# Mutating a nanobody against dihydrodipicolinate reductase

Our target is dihydrodipicolinate reductase from Rhodobacterales, possibly a single domain of it: MSRLFKTLSLSAAVFGLLATSALAEGFQRVEDEANFVKLVKDRDLKRFGIRLQVSDSGQIVGRAFGQDVTGKWDWQNGFFCRDLYLSGKALDPDNCQLVEVRGNTVRFTSDMGRGDSAALRIE

Our starting binder is this nanobody: QVQLVESGGGLVQPGGSLRLSCAASGFTFSKYYMNWVRQPPGKGLEWVSDISPDGGTTTYADSVEGRFTIIRDNDKKMVYLQMTSLKTEDTAVYYCARGGSFEKMVANWGAIDYEGQGTQVTVSS

A model of the two together, with the target as the first chain:
């Protein structure tokens, strides 16, 4: 009896947060690395002033506001974790991002879904 | 509603000067970095400069450093771009943008907020 109630309480809290996110914007979480790679492989991720490619070999390359962007990524525990470099200078290292998709739009949310969000078009 | 309205663009000769303005409303202006970005004709957007919330830290793209100065007035909710020694390659539509520092914007995949139409700067003889 107590074991069942404790388990349900923890699960219910997690469900509540996920359900709220899904209802708000129609984005669906990408939890599987293989599905993420299928979304982004050989395509551009674009937004105002940003054009990036994310390879299946763990590389990020592109441009941001006229400057070179490079990086490395790996998939950890359902998150996109990456190091970015802007003109060779390290930015915000070891940031793990929640990844969500809606049609041809991918959204990254920093700090495992607790930070700032950006949506990029997949082309 | 966040609003950013750029003004002060125009036609100038090479070597000339111009001051751009950006009027901000609809948010707590003094809490945000402000940025200038530009779009030259037929090219992609380029970052120009940013300024910290208190105005104490400014950074510039290499192409404009020493010639452009970003300034803010938190009481008037204004950002300015003082441009001097203008060159033909400075010809662009200039936009102001609310966000973090440029490096933080890039780290957050270009998570910036801008709503203005920009202001045209044309440098030609």
């Amino acid at each position: 009896m107590s074991r069942l109630f404790k388990t349900l309480s923890l699960s219910a809290a997690v469900f509540g947060l996920l359900a709220t996110s899904a209802l708000a914007e129609g984005f669906q979480r990408v939890e599987d690395e293989a599905n993420f790679v299928k979304l982004v492989k050989d395509r551009d991720l674009k937004r105002f002033g940003i054009r990036l490619q994310v390879s299946d070999s763990g590389q990020i390359v592109g441009r941001a506001f006229g400057q070179d962007v490079t990086g490395k990524w790996d998939w950890q525990n359902g998150f996109f974790c990456r190091d970015l470099y802007l003109s060779g200078k390290a930015l915000d290292p070891d940031n793990c991002q929640l990844v969500e998709v809606r049609g041809n739009t991918v959204r990254f949310t920093s700090d495992m879904g607790r930070g700032d969000s950006a949506a990029l078009r997949i082309e | 509603q966040v609003q950013l309205v750029e003004s002060g663009g125009g036609l100038v000769q090479p070597g000339g000067s111009l001051r751009l303005s950006c009027a901000a409303s609809g948010f707590t202006f003094s809490k945000y970095y402000m940025n200038w970005v530009r779009q030259p004709p037929g090219k992609g957007l380029e970052w120009v400069s940013d300024i910290s919330p208190d105005g104490g830290t400014t950074t510039y793209a290499d192409s404009v450093e020493g010639r452009f100065t970003i300034i803010r007035d938190n009481d008037k909710k204004m950002v300015y771009l003082q441009m001097t020694s203008l060159k033909t390659e400075d010809t662009a539509v200039y936009y102001c943008a609310r966000g973090g520092s440029f490096e933080k914007m890039v780290a957050n995949w270009g998570a910036i907020d801008y709503e203005g139409q920009g202001t045209q700067v044309t440098v030609s003889s």

The site is largely hydrophobic. The target's strands supply I50, L52, A64, L84, L86, L91, F108 and L120, interspersed with polar R47, R82, K89 and Q97, and its loops add F48 and F65. The nanobody meets this surface with framework residues V37, L45 and W47 and with its third binding loop, CDR3, which includes positions 102 to 112. Numbering runs sequentially along each chain, without an antibody scheme.

All structures and outcomes here are computed, so experiments might tell a different story. Each step mutates the best binder so far, which we call the baseline.

Step 1. A quick look at K to F at position 104 and W to M at position 109: the pair seems to hurt predicted binding. Beforehand, binder K104 only grazes target D116, while W109 lies against target L52, F80, F108 and L120 and hydrogen-bonds to Q97. The mutant cannot be placed reliably, so losing the large ring is only a plausible cause.

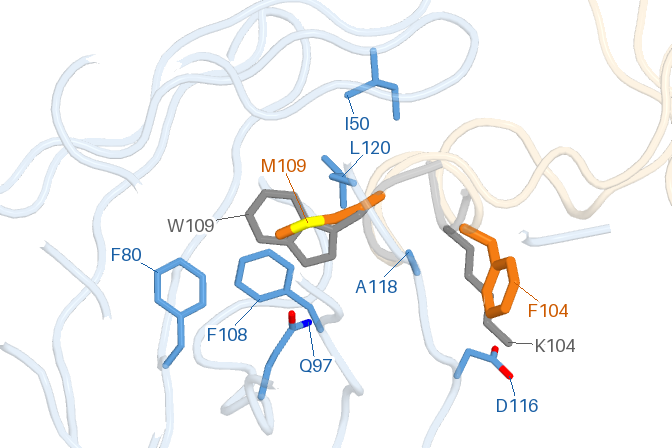
Mutations K to F at 104 and W to M at 109 near target F80, Q97, F108 and D116, with old side chains gray, new ones orange and target residues blue. Dashes in these pictures mark polar contacts in a single prediction; some don't hold up in repeat predictions, and the text doesn't count them.

Step 2. With Y to E at position 32 and A to S at position 111, modelled binding comes out stronger than for the baseline. Position 32, in CDR1, makes no lasting contact either way, and 111 still just brushes target R47. Elsewhere, binder W109 gains a backbone hydrogen bond to target R47 and contact with V69, while the framework contacts shift. The benefit may be indirect, and we carry both mutations forward.

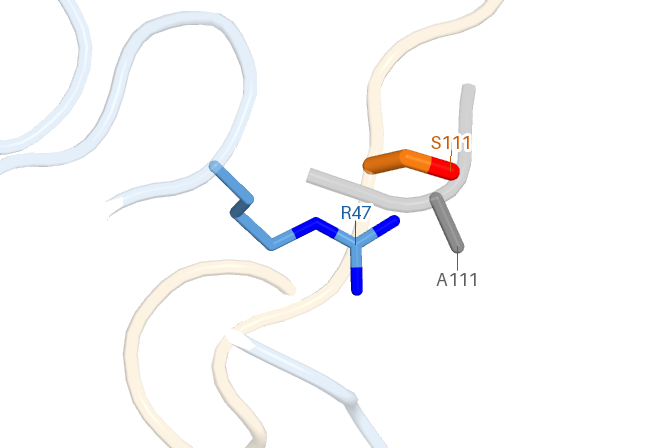
A to S at 111 beside target R47, with the old binder overlaid on the new pose.

Step 3. After M to A at position 105 and I to L at position 112, predicted affinity is about the same. Alanine gives up methionine's contact with target F65, while leucine touches that ring as isoleucine does. The methionine thus looks dispensable, but the baseline stays.

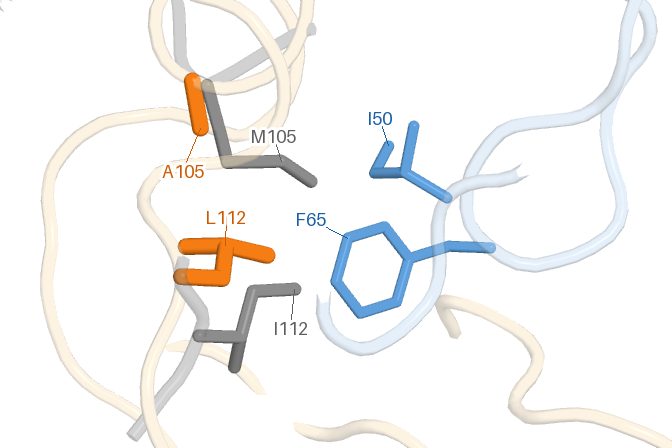
M to A at 105 and I to L at 112, with target I50 and F65.

Step 4. Take K to E at position 104 and W to P at position 109: in the model, they seem to hurt binding. Glutamate finds no stable partner. Proline keeps the backbone bond to target R47, but sits against R47, I50 and A118 instead of L52, V69, L84, F108 and L120. It is probably too short to reach that hydrophobic patch, though the two mutations' effects are mixed.

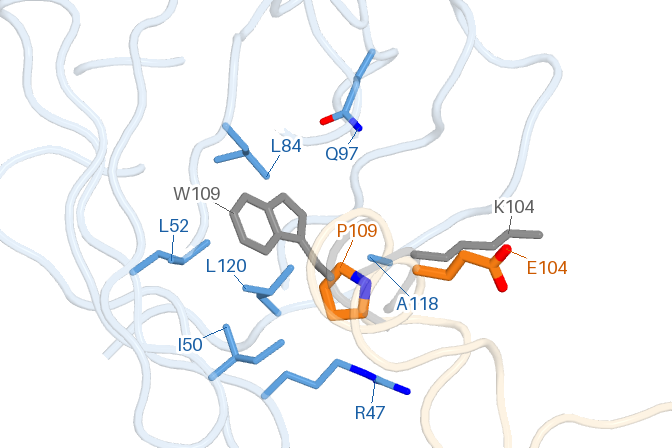
K to E at 104 and W to P at 109, with target R47, I50, L52 and L120.

Step 5. With A to L at position 107 and N to L at position 108, computed binding comes out weaker than the baseline's. The leucines touch target L91, D92 and D116, but the backbone hydrogen bond from 107 to target R82 disappears, as does the bond from 108 to target D116. Trading these for greasy contacts beside acidic groups may be a poor bargain.

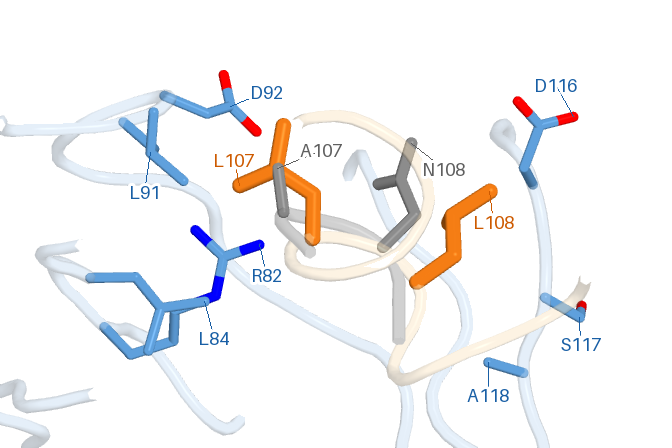
A to L at 107 and N to L at 108, with target R82, L91, D92 and D116.

Step 6. After E to Q at position 103 and N to S at position 108, predicted affinity is higher. Glutamine stays against target L91 but drops the salt bridge to K89. Serine loses the hydrogen bond to target D116 and merely skims A118. These lost contacts don't explain the gain. Both mutations enter the baseline.

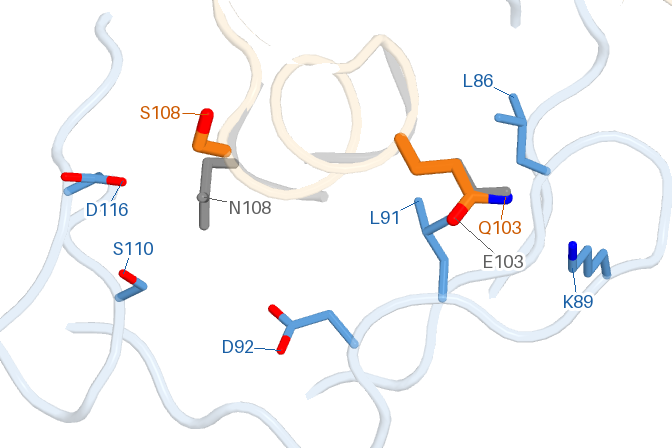
E to Q at 103 and N to S at 108, with target K89, L91 and D116.

Step 7. Now V to L at position 106 and W to L at position 109: these seem to hurt predicted binding badly. In the baseline, binder V106 nestles against target A64, L86 and L91, and W109 spans target I50, L52, V69, L84 and L120. No dependable arrangement emerges for the mutant, so we cannot say which contacts fail.

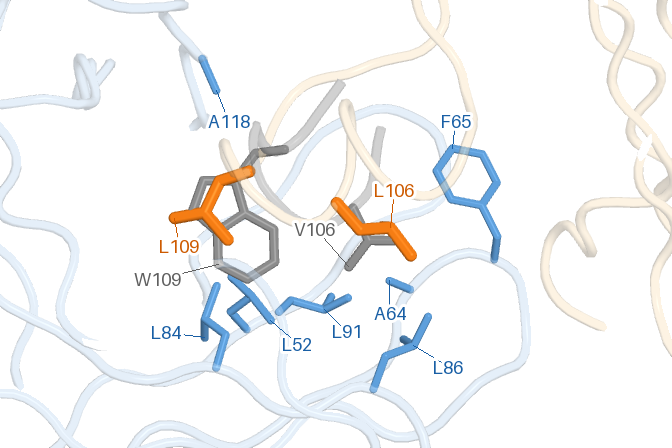
V to L at 106 and W to L at 109, with target L52, A64, L86 and L91.

Step 8. With V to I at position 106 and W to D at position 109, modelled binding is far weaker than the baseline's. Again the binder's placement is uncertain. Putting a small, charged aspartate among the target's leucines should be costly, although isoleucine may contribute too.

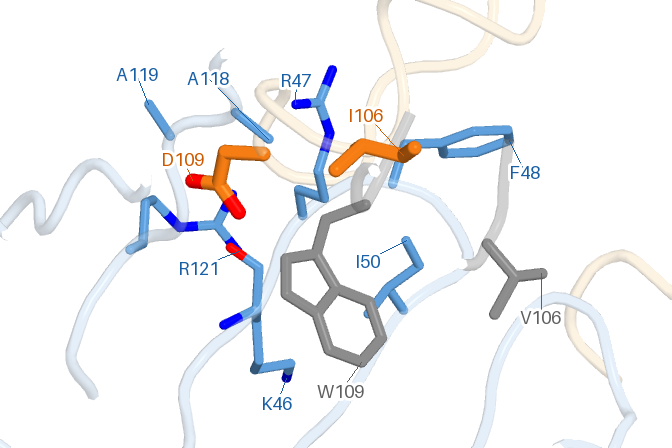
V to I at 106 and W to D at 109, overlaid on the earlier pose, with target R47, I50 and A118.

Step 9. After Q to E at position 103, expected affinity is lower. This reversal restores the salt bridge to target K89 and keeps contact with L91, while binder W47 stops resting on target Q67. So glutamine itself is preferred here. Perhaps stripping water from the charged glutamate costs more than the salt bridge repays.

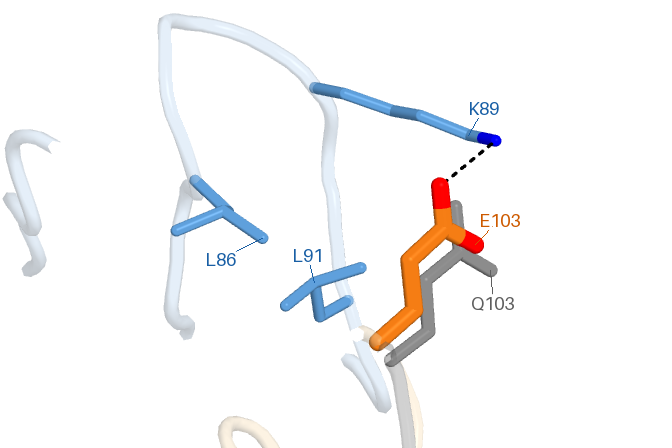
Q to E at 103, with target L86, K89 and L91.

Step 10. A quick look at W to Y at position 109: it seems to help predicted binding. Tyrosine keeps the backbone bond to target R47, lies against L52, Q97, F108, A118 and L120, and adds hydrogen bonds to R82 and Q97. Its ring apparently suits the hydrophobic patch while its hydroxyl satisfies the polar neighbors. Tyrosine joins the baseline.

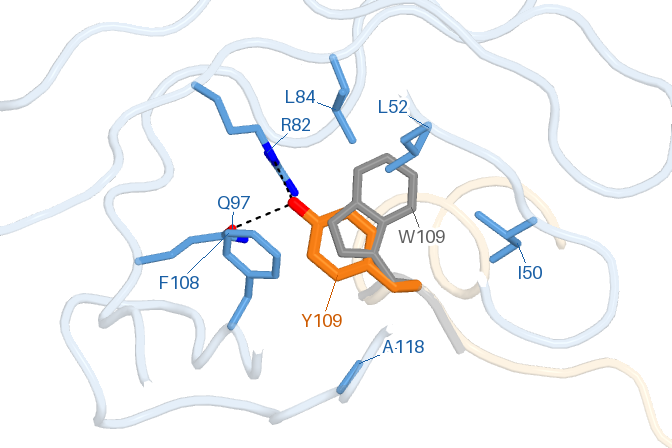
W to Y at 109, with target L52, R82, Q97 and F108.

Step 11. With D to N at position 54 and Y to L at position 109, computed binding comes out far weaker than for the baseline. Position 54, in CDR2, has no persistent contact before or after. Leucine retains some hydrophobic packing but cannot make tyrosine's bonds to target R82 and Q97, so it is the likelier cause.

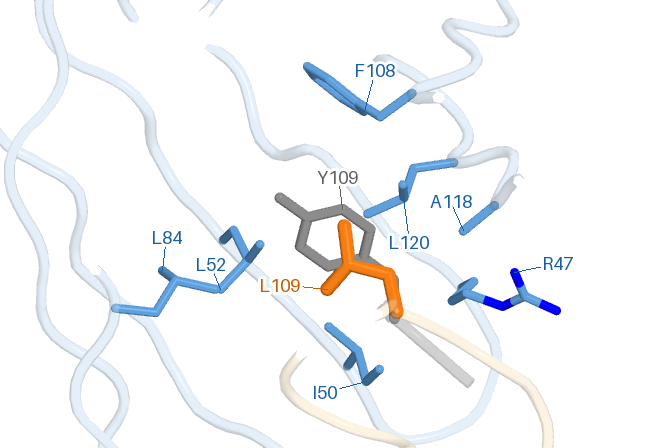
Y to L at 109, with target I50, L52, A118 and L120.

Step 12. After V to I at position 106, predicted affinity is lower. Isoleucine still touches target A64 and L91 but exchanges L86 for F65, and binder W47 loses its backbone bond to target Q67. Even one extra carbon may be enough to nudge a snug interface out of line.

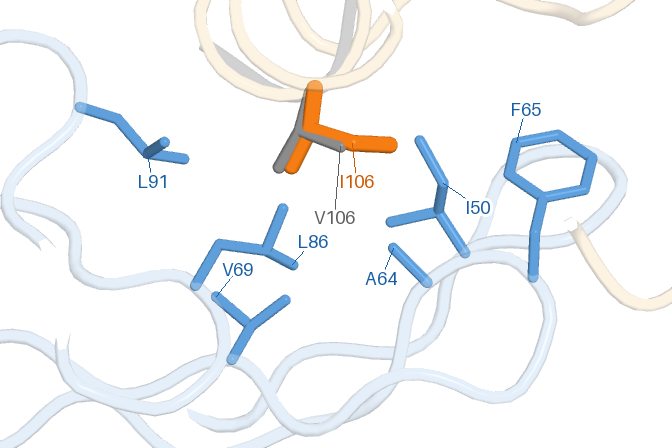
V to I at 106, with target A64, F65, L86 and L91.

Step 13. Take G to F at position 110 and I to L at position 112: they seem to hurt modelled binding severely. Glycine lightly touches target R47, I50 and F65, whereas phenylalanine meets D116, and binder W47 again loses its bond to target Q67. Leucine keeps contact with target F65 and is part of the neutral pair in step 3, so we suspect bulk at 110, without a separate test.

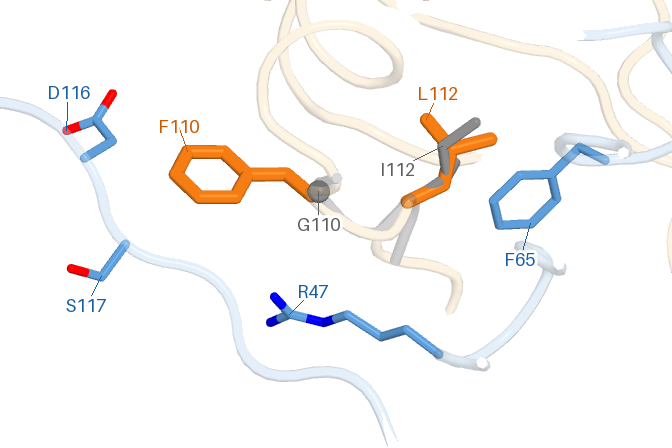
G to F at 110 and I to L at 112, with target R47, F65 and D116.

Step 14. With Y to L at position 109 alone, predicted binding falls far below the baseline's. Leucine reaches target L52, F108 and L120, but the bonds to R82 and Q97 vanish, and binder W47 lets go of target Q67. This mutation is therefore enough for a loss like that in step 11, suggesting that hydrophobicity alone is insufficient here.

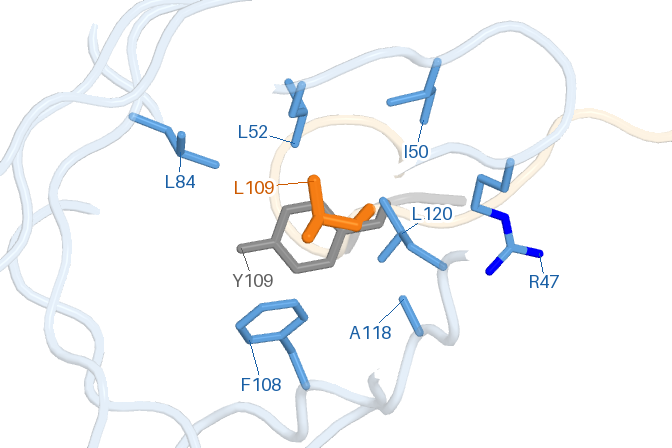
Y to L at 109, with target R47, L52, F108 and L120.

Step 15. After Q to E at position 103 and Y to P at position 109, computed affinity is far lower. Binder Q103, beside target K89 and L91, takes on a charge, and 109 loses both its aromatic ring and the hydroxyl that bonds to target R82 and Q97. The new pose is too uncertain to interpret, but the outcome agrees with steps 4 and 9.

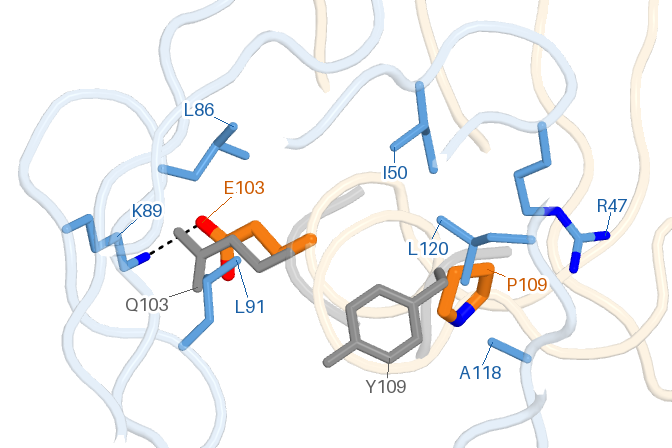
Q to E at 103 and Y to P at 109, with target R47, K89, L91 and L120.

The best design overall comes from step 10 and carries E32, Q103, S108, Y109 and S111: QVQLVESGGGLVQPGGSLRLSCAASGFTFSKEYMNWVRQPPGKGLEWVSDISPDGGTTTYADSVEGRFTIIRDNDKKMVYLQMTSLKTEDTAVYYCARGGSFQKMVASYGSIDYEGQGTQVTVSS

It is predicted to bind far better than the starting nanobody, with moderate confidence in the interface.

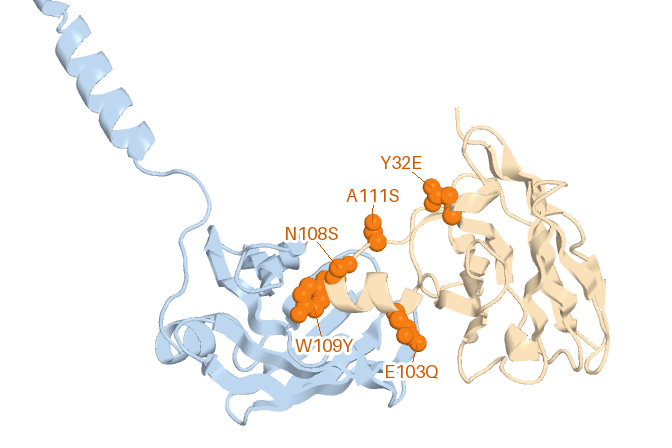
The whole final complex, with the target pale blue, the binder pale orange and side chains that differ from the start as orange spheres.

So what does this target want? Above all, the predictions favor an aromatic side chain at binder position 109, preferably tyrosine, which covers the patch around target L52, F108 and L120 while bonding to R82 and Q97. They favor compact valine at 106 and neutral glutamine at 103. Less certainly, since these change only in pairs, they favor small residues at 107, 108, 110 and 111. Around this core, the binder's hydrophobic L45, F102 and I112 gather on target F65, and binder W47 adds backbone bonds to target F65 and Q67. The predictions argue against nonaromatic residues at 109, extra bulk at 106 and probably 110, and glutamate at 103, even when it offers a salt bridge.